Designing a minibinder against NEDD8

The target, the ubiquitin-like protein NEDD8: MLIKVKTLTGKEIEIDIEPTDKVERIKERVEEKEGIPPQQQRLIYSGKQMNDEETAADYKIQGGSVLHLVLAPRGGLLYHCPSIQIHS

The starting design, a helical minibinder of 89 residues: GSVEDLSPEELKELYSYMAAMKIQYKNMVEDEPEYYGVPEEVIRESRRNLRKALEELRSEAFRRAVRKSGKIDPEDYEELIREIEEMLQ

A model of the two together, with the target as the first chain:
């Protein structure tokens, strides 16, 4: 099933996962696309940070679901200062 | 433009974005080595933006939207608010 991973800067990627995939495997898929080590990735779904040992099915992730990616940057220069936008 | 006009999926995405903002801010202000050298202005701006997100989360419109959506656990929603309040005190 295809899901979206969004950063706080608005960058989007699509990855193909299975319901049985663990979160750590999802982070490996992100690494394949973005080159970011899983150890620097923090994935958020439905307002909660996801645990590596749980599966996509445990979070009830479906095709078209949106995950948010927060990075643990080195050196601080990659941070965007996120803001909220209520539809315009 | 009210948060109550959002579809349940749009509301969940906005809510999750606000949770991501909290996590990023927590990473900046906690004593973690990978955050050495984050400019103080970036931290202050992130704090201001998180405070704006808190005001929205606490609004009656947002609370009603959460209740109507059925996609956000009310206990998780209240916990997110408490966590942000504690971080910004």
């Amino acid at each position: 099933m295809l899901i979206k991973v969004k950063t706080l800067t608005g960058k989007e990627i699509e990855i193909d996962i299975e319901p049985t995939d663990k979160v750590e495997r999802i982070k490996e898929r992100v690494e394949e696309k973005e080159g970011i080590p899983p150890q620097q990735q923090r994935l958020i779904y439905s307002g909660k940070q996801m645990n590596d040992e749980e599966t996509a099915a445990d979070y009830k992730i479906q095709g078209g679901s949106v995950l948010h990616l927060v990075l643990a940057p080195r050196g601080g220069l990659l941070y965007h200062c996120p803001s909220i936008q209520i539809h315009s | 433009g009210s948060v109550e006009d959002l579809s349940p999926e749009e509301l969940k995405e906005l809510y999750s974005y606000m949770a991501a903002m909290k996590i990023q801010y927590k990473n900046m202000v906690e004593d973690e080595p990978e955050y050495y050298g984050v400019p103080e202005e970036v931290i202050r701006e992130s704090r201001r933006n998180l405070r704006k997100a808190l005001e929205e989360l606490r609004s009656e419109a947002f609370r009603r939207a959460v209740r109507k959506s059925g996609k956000i656990d009310p206990e998780d929603y209240e916990e997110l608010i408490r966590e942000i309040e504690e971080m910004l005190q």

The site centred on a hydrophobic patch formed by target Leu8, Ile44, His68 and Val70. Beside it lay the target's loop from Tyr45 to Gln49, its charged Lys6 and Arg42, and its tail from Ala72 onward. The starting binder laid helix 1 across the patch, met the tail partly through a loop and helix 2, and reached target Lys48 from helix 4.

All structures and binding effects described here were predicted by computer, and none was measured. Each variant was made from the current lead, the best design at that point, and compared with it.

1. The first variant combined Asp5Asn and Ile23Asn. Binder Asp5, in a loop, had no steady target contact, while Ile23 on helix 1 rested against target Ile44 and Val70. Predicted affinity fell, and the starting design remained the current lead. The variant could not be placed reliably on the target. A polar amide facing two hydrophobic side chains was the likelier cause, although neither edit was tested alone.

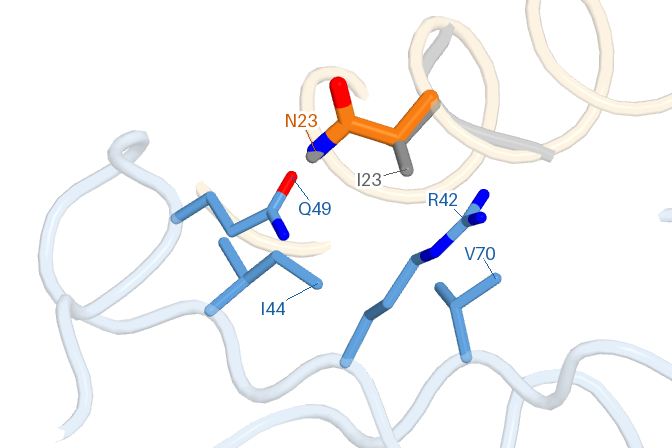
Ile23Asn overlaid on the earlier pose near target Ile44 and Val70, with the old side chain gray, the new one orange and target residues blue. In every panel, a dashed line is a polar contact in that particular model; the text counts only contacts that most of the models share.

2. Gly37Pro changed a loop residue that grazed target Gly75, and Glu45Arg changed a helix 2 residue lying against target Cys81. The variant ranked higher and became the current lead. Binder Pro37 only brushed target Leu78, and Arg45 had no steady partner. Elsewhere the binder gained packing with target Pro73 and Leu78 but lost a salt bridge and a hydrogen bond. Proline may have stiffened the loop, but neither edit could be credited separately.

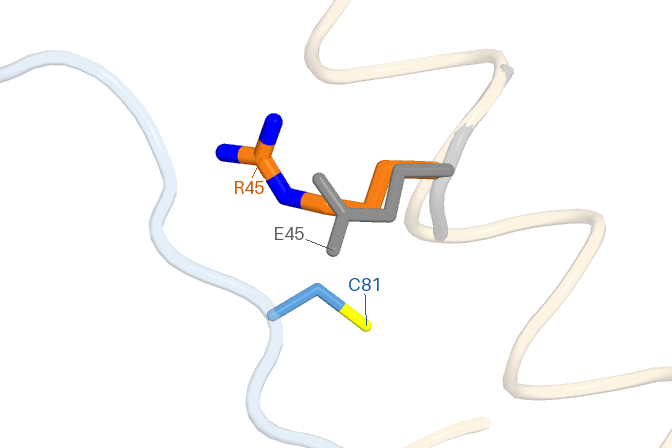
Glu45Arg, shown with target Cys81.

3. Next came Gln24Leu and Glu56Ser. Binder Gln24 on helix 1 touched target Leu8 and Val70, whereas Glu56 on helix 2 had no stable contact in the current lead. Predicted affinity was essentially unchanged, and neither edit was kept. Binder Leu24 met the same two residues, suggesting that packing mattered more here than glutamine's amide.

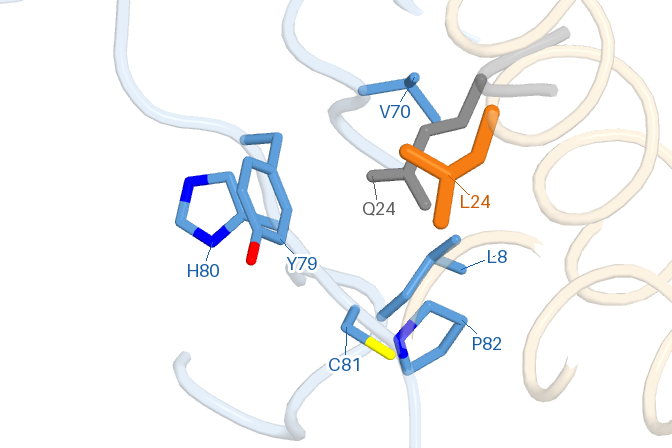
Gln24Leu beside target Leu8 and Val70.

4. Tyr17Thr was paired with Pro39Trp. On helix 1, binder Tyr17 lay against target Leu8 and His68 and hydrogen-bonded to the Leu8 backbone; the loop residue Pro39 skimmed target Leu78. This variant ranked far lower and was dropped. No dependable binding arrangement emerged. Threonine was probably too short to replace the ring, though tryptophan may also have disturbed the loop.

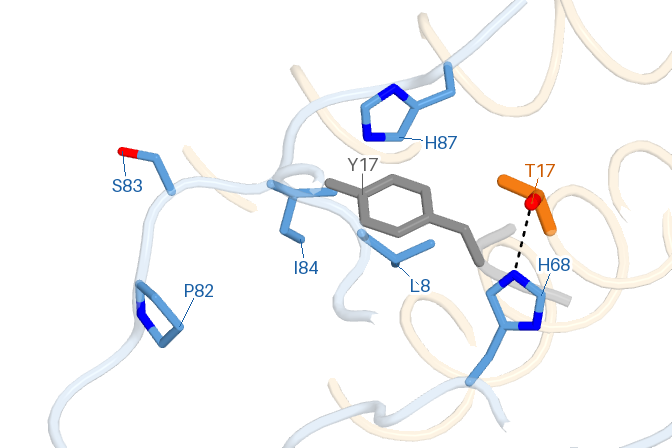
Tyr17Thr with target Leu8, His68 and nearby tail residues.

5. Ser16Asn and Ala53Ser came together. Binder Ser16 on helix 1 hydrogen-bonded to the backbone of target Ser46 and Gly47, while Ala53 on helix 2 had no regular partner. Predicted affinity fell sharply, so the current lead stood. The modelled complex was too uncertain to interpret. Hydrogen bonds to backbone demand precise spacing, which the longer asparagine may have upset, but the edits were not separated.

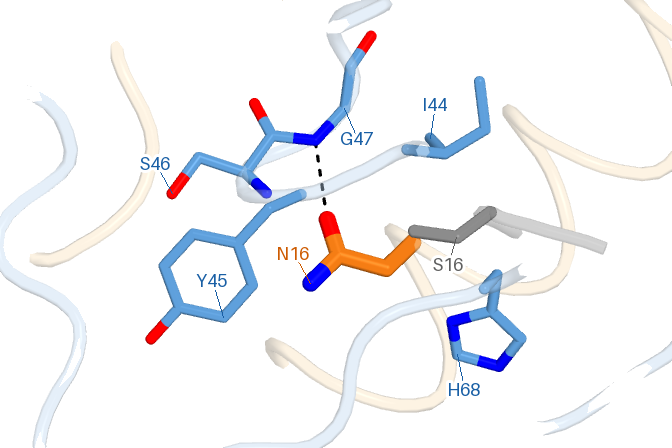
Ser16Asn near target Tyr45, Ser46 and Gly47.

6. Tyr17Leu alone replaced the ring that touched target Leu8 and His68. The variant ranked lower and was set aside. Binder Leu17 contacted target His68 and Ile84 but had neither the packing nor the hydrogen bond with Leu8. Hydrophobicity alone seemed insufficient, perhaps because a flat ring spanned this surface better than a branched chain.

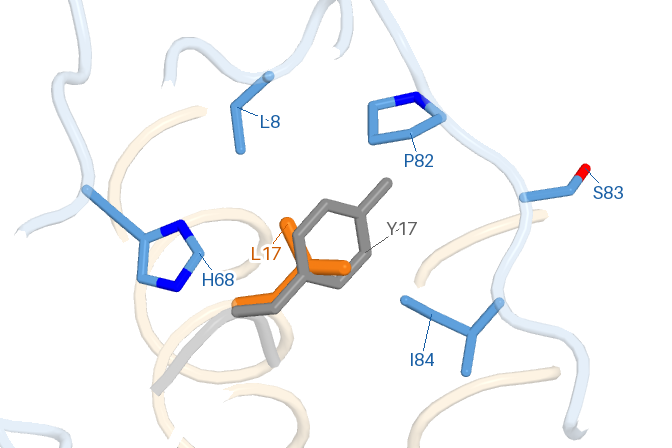
Tyr17Leu among target Leu8, His68 and Ile84.

7. Tyr17Phe removed the hydroxyl from that same ring, and Asn49His changed a helix 2 residue then lacking steady contact. The ranking stayed about level, and the current lead was retained. Binder Phe17 touched target Leu8, His68 and Ile84, while His49 met target Cys81 and Pro82, hydrogen-bonding to the latter's backbone. The ring appeared more important than its hydroxyl, unless the histidine offset a loss.

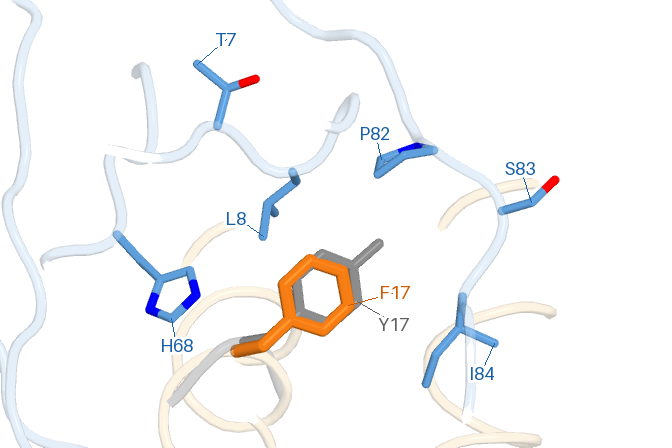
Tyr17Phe with target Leu8, His68 and Ile84.

8. Asn27Leu altered a helix 1 residue resting against target Pro73. Predicted affinity rose, making this variant the current lead. The binder shifted, and its Leu27 touched both target Ala72 and Pro73. Those nonpolar side chains probably suited leucine better than an amide, which must give up hydrogen bonds with water to pack against them.

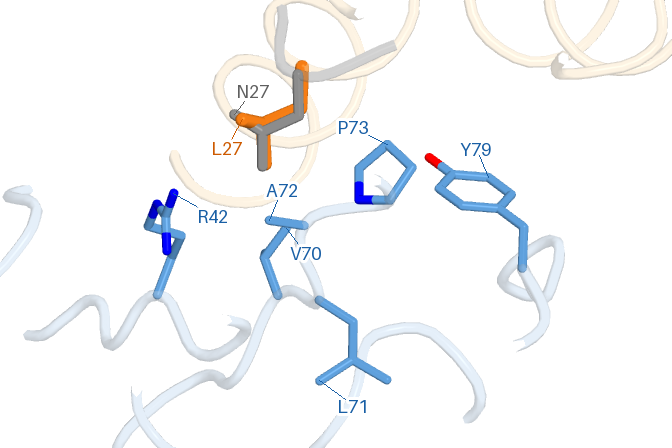
Asn27Leu near target Ala72 and Pro73.

9. Ala19Tyr was combined with Asp76Gln. Binder Ala19 on helix 1 sat against target Gly47, and Asp76 on helix 4 formed a salt bridge with target Lys48. The pair ranked far lower and was discarded. In a shifted pose, binder Tyr19 contacted target Ile44, Gly47 and Lys48, while Gln76 hydrogen-bonded to the Gly47 backbone. Crowding, the lost charge pair or both could have been responsible.

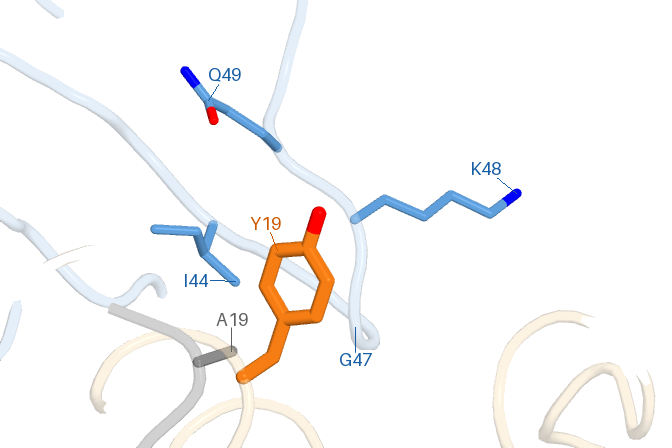
Ala19Tyr beside target Ile44, Gly47 and Lys48.

10. Ala19Leu changed only the alanine facing target Gly47. Predicted affinity fell steeply, and alanine stayed. Binder Leu19 touched target Lys48 instead, and the displaced binder lost hydrogen bonds to target Tyr45 and the Leu8 backbone. Glycine lets a helix approach closely, so leucine, like tyrosine, probably pushed helix 1 out of position.

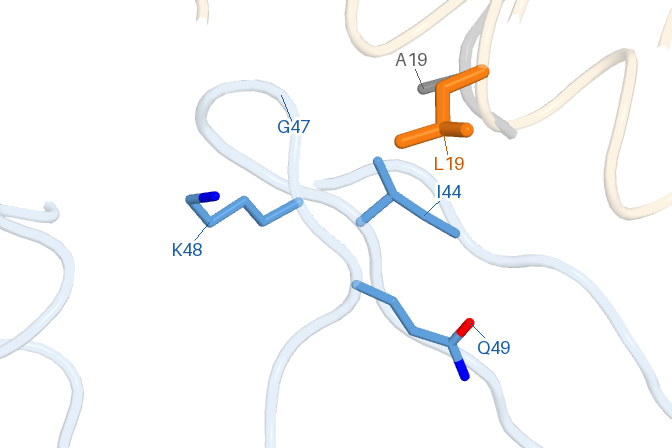
Ala19Leu with target Gly47, Lys48 and Gln49.

11. Ser16Glu and Gln24Phe replaced the serine bonded to the backbone of target Ser46 and Gly47 and the glutamine touching target Leu8 and Val70. The variant ranked far lower and was not kept. Both new residues retained those contacts and added others, but the binder moved and its Lys12 and Tyr15 lost contacts with the target loop. The extra bulk of either edit may have spoiled the overall fit.

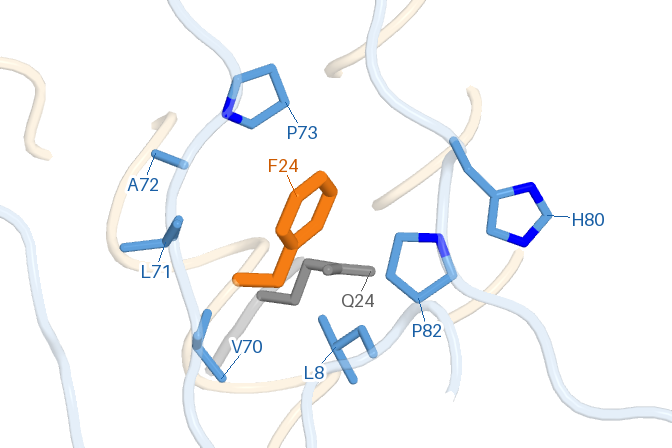
Gln24Phe among target Leu8, Val70, Pro73 and Pro82.

12. Met18Tyr on helix 1 and Lys71Thr in a loop changed two binder residues without steady target contacts. Predicted affinity rose, and both edits entered the current lead. The pose shifted, yet neither new residue engaged the target consistently. The contacts did not explain the gain or show which edit produced it.

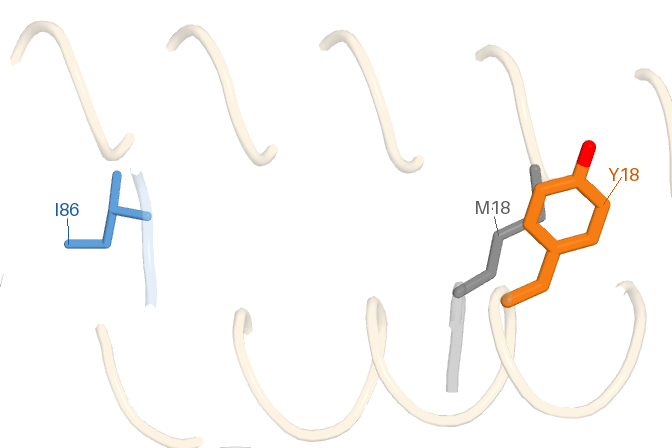
Met18Tyr, shown with target Ile86.

13. Lys12Thr accompanied Glu32Gln. Binder Lys12 on helix 1 hydrogen-bonded to target Tyr45 and touched Ser46, while the loop residue Glu32 grazed target Ala72 and Pro73. There was little change in rank, and neither edit went forward. Binder Thr12 only brushed target Ser46, and Gln32 had no lasting contact. In the shifted pose, new packing between binder Ser16 and target Ser46 may have compensated.

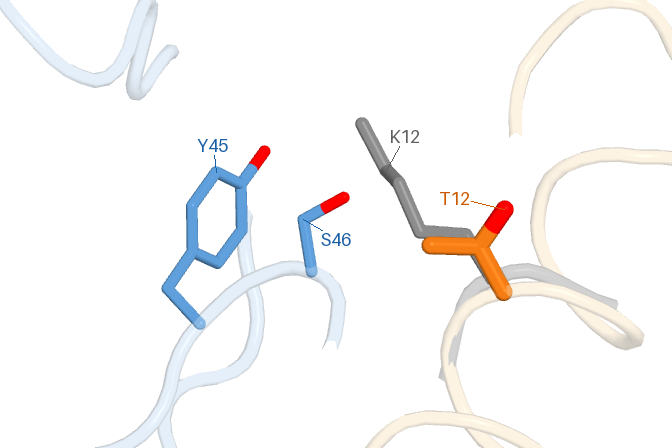
Lys12Thr near target Tyr45 and Ser46.

14. Ala20Lys and Gln24Ser both lay on helix 1, where Ala20 faced target Ile44 and Gln24 met target Leu8 and Val70. A large fall in predicted affinity ruled the variant out. It had no trustworthy pose. A long, charged lysine would be hard to bury against isoleucine, and serine may also have sacrificed packing.

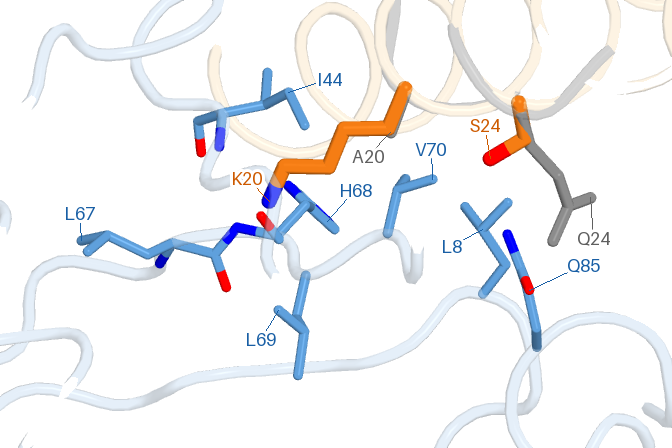
Ala20Lys and Gln24Ser overlaid on the earlier pose, with target Leu8, Ile44 and Val70.

15. Tyr15His exchanged the helix 1 ring lying against target Gly47 for a smaller one. Predicted affinity held roughly steady, and tyrosine was retained. Binder His15 made only light contact with Gly47, and in the shifted pose binder Ser16 lost its hydrogen bond to target Ser46. A smaller, more polar ring was apparently adequate.

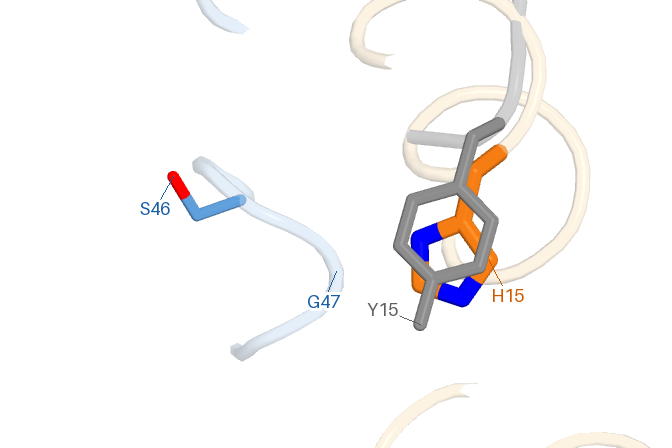
Tyr15His beside target Ser46 and Gly47.

16. Tyr15Ala replaced the same ring at target Gly47 with a methyl group. This variant ranked far lower, leaving the current lead in place. Binder Ala15 had no stable contact, and as the pose moved, the binder lost its Tyr17 hydrogen bond to target Leu8 and its Ala20 packing against target Ile44. Taken with the histidine result, this suggested that a ring here helped seat the whole helix.

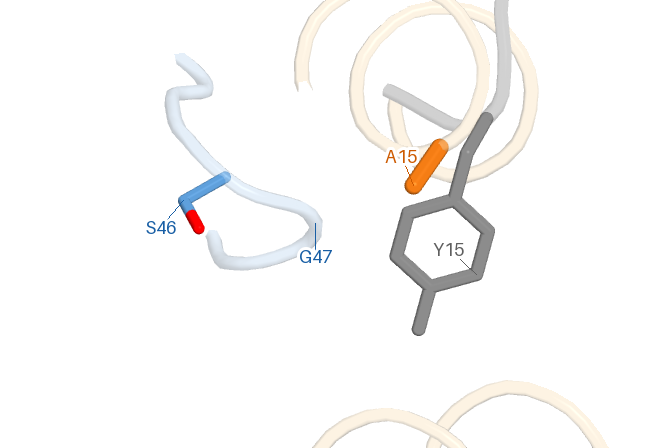
Tyr15Ala with target Ser46 and Gly47.

17. Ala20Glu changed the alanine over target Ile44, and Tyr36Ile changed a loop residue by then without steady contact. Predicted affinity fell a long way, and both edits were dropped. The binder could not be positioned with confidence. As with lysine, burying a larger, charged side chain was the probable problem, although the loop edit may have contributed.

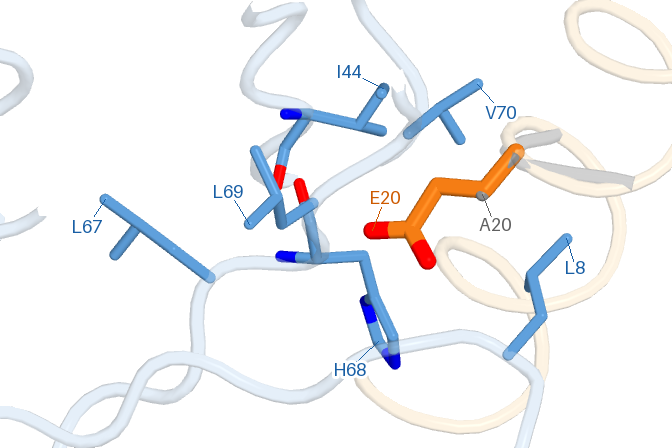
Ala20Glu overlaid on the earlier pose near target Leu8, Ile44, His68 and Val70.

18. Ala20Ser and Asp76Pro altered the binder's contact with target Ile44 and its salt bridge to target Lys48. The combination ranked far lower and was rejected. The pose shifted, binder Ser20 only skimmed the hydrophobic patch, and Pro76 had no steady partner. A hydroxyl in nonpolar surroundings, the missing salt bridge and proline in a helix were all plausible costs.

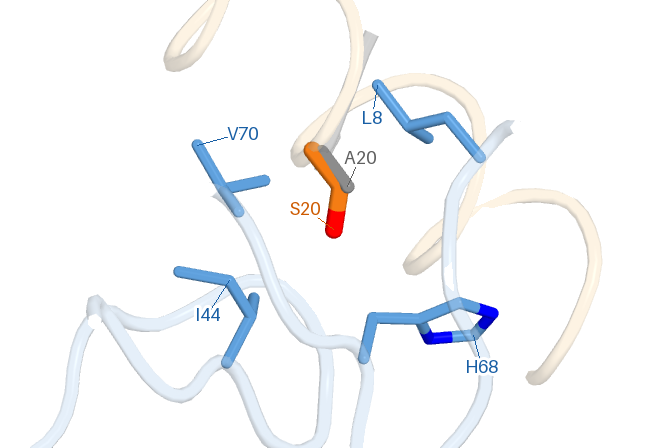
Ala20Ser among target Leu8, Ile44, His68 and Val70.

19. Tyr17Trp enlarged the ring that touched target Leu8 and His68 and bonded to the Leu8 backbone. Predicted affinity fell, so tyrosine stayed. Binder Trp17 kept both packing partners and added target Thr7, but the hydrogen bond disappeared and the pose moved. Since the phenylalanine variant had held level without that bond, size was the likelier difficulty.

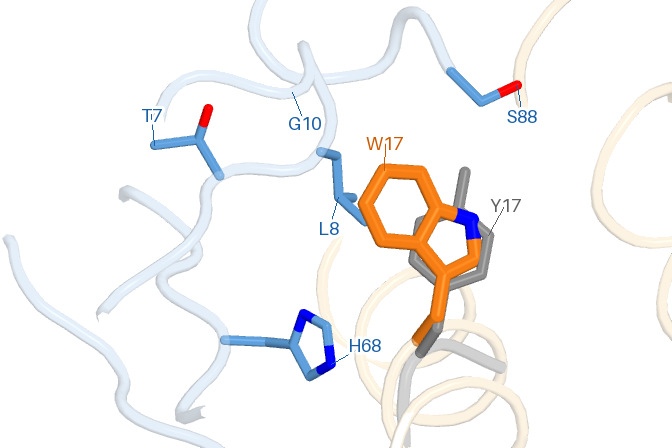
Tyr17Trp near target Thr7, Leu8 and His68.

The best design overall was variant 12, carrying Met18Tyr, Asn27Leu, Gly37Pro, Glu45Arg and Lys71Thr. It ranked far higher than the start, and its interface was predicted with confidence.

The final sequence: GSVEDLSPEELKELYSYYAAMKIQYKLMVEDEPEYYPVPEEVIRRSRRNLRKALEELRSEAFRRAVRKSGTIDPEDYEELIREIEEMLQ

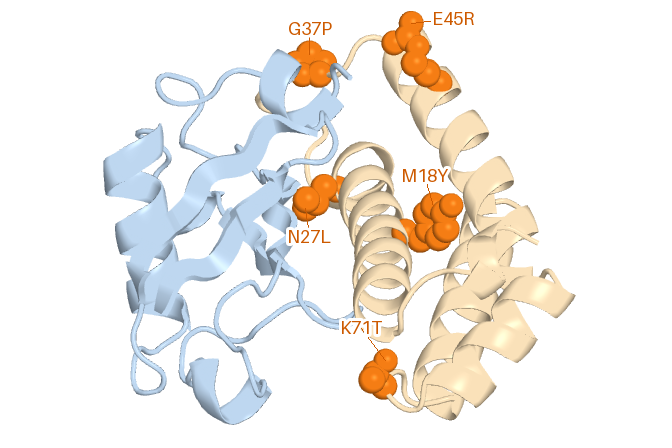
The whole final complex, with the target pale blue, the binder pale orange and side chains that differ from the start as orange spheres.

Against NEDD8, the predictions favored a helix seated closely on the hydrophobic patch and neighbouring loop, with small residues at the closest approach. Binder Ser16 bonded to the backbone of target Ser46 and Gly47, Ala19 faced target Gly47, and Ala20 covered target Ile44. Every variant changing one of these ranked far lower, though only position 19 was tested alone.

Around that centre, the predictions favored rings and nonpolar packing. Binder position 15 accepted tyrosine or histidine, and position 17 suited tyrosine or, in a paired variant, phenylalanine. Isoleucine at 23 and glutamine or leucine at 24 covered more of the patch, while leucine at 27, beside target Ala72, gave the only predicted gain traceable to a single edit. At the edges, binder Glu13 and Asp76 paired with target Lys6 and Lys48, although neither salt bridge was tested in isolation. The predictions argued against added bulk at binder positions 16 and 19, charged or polar residues at 20 and 23, losing the ring at 15 or 17, and enlarging it at 17.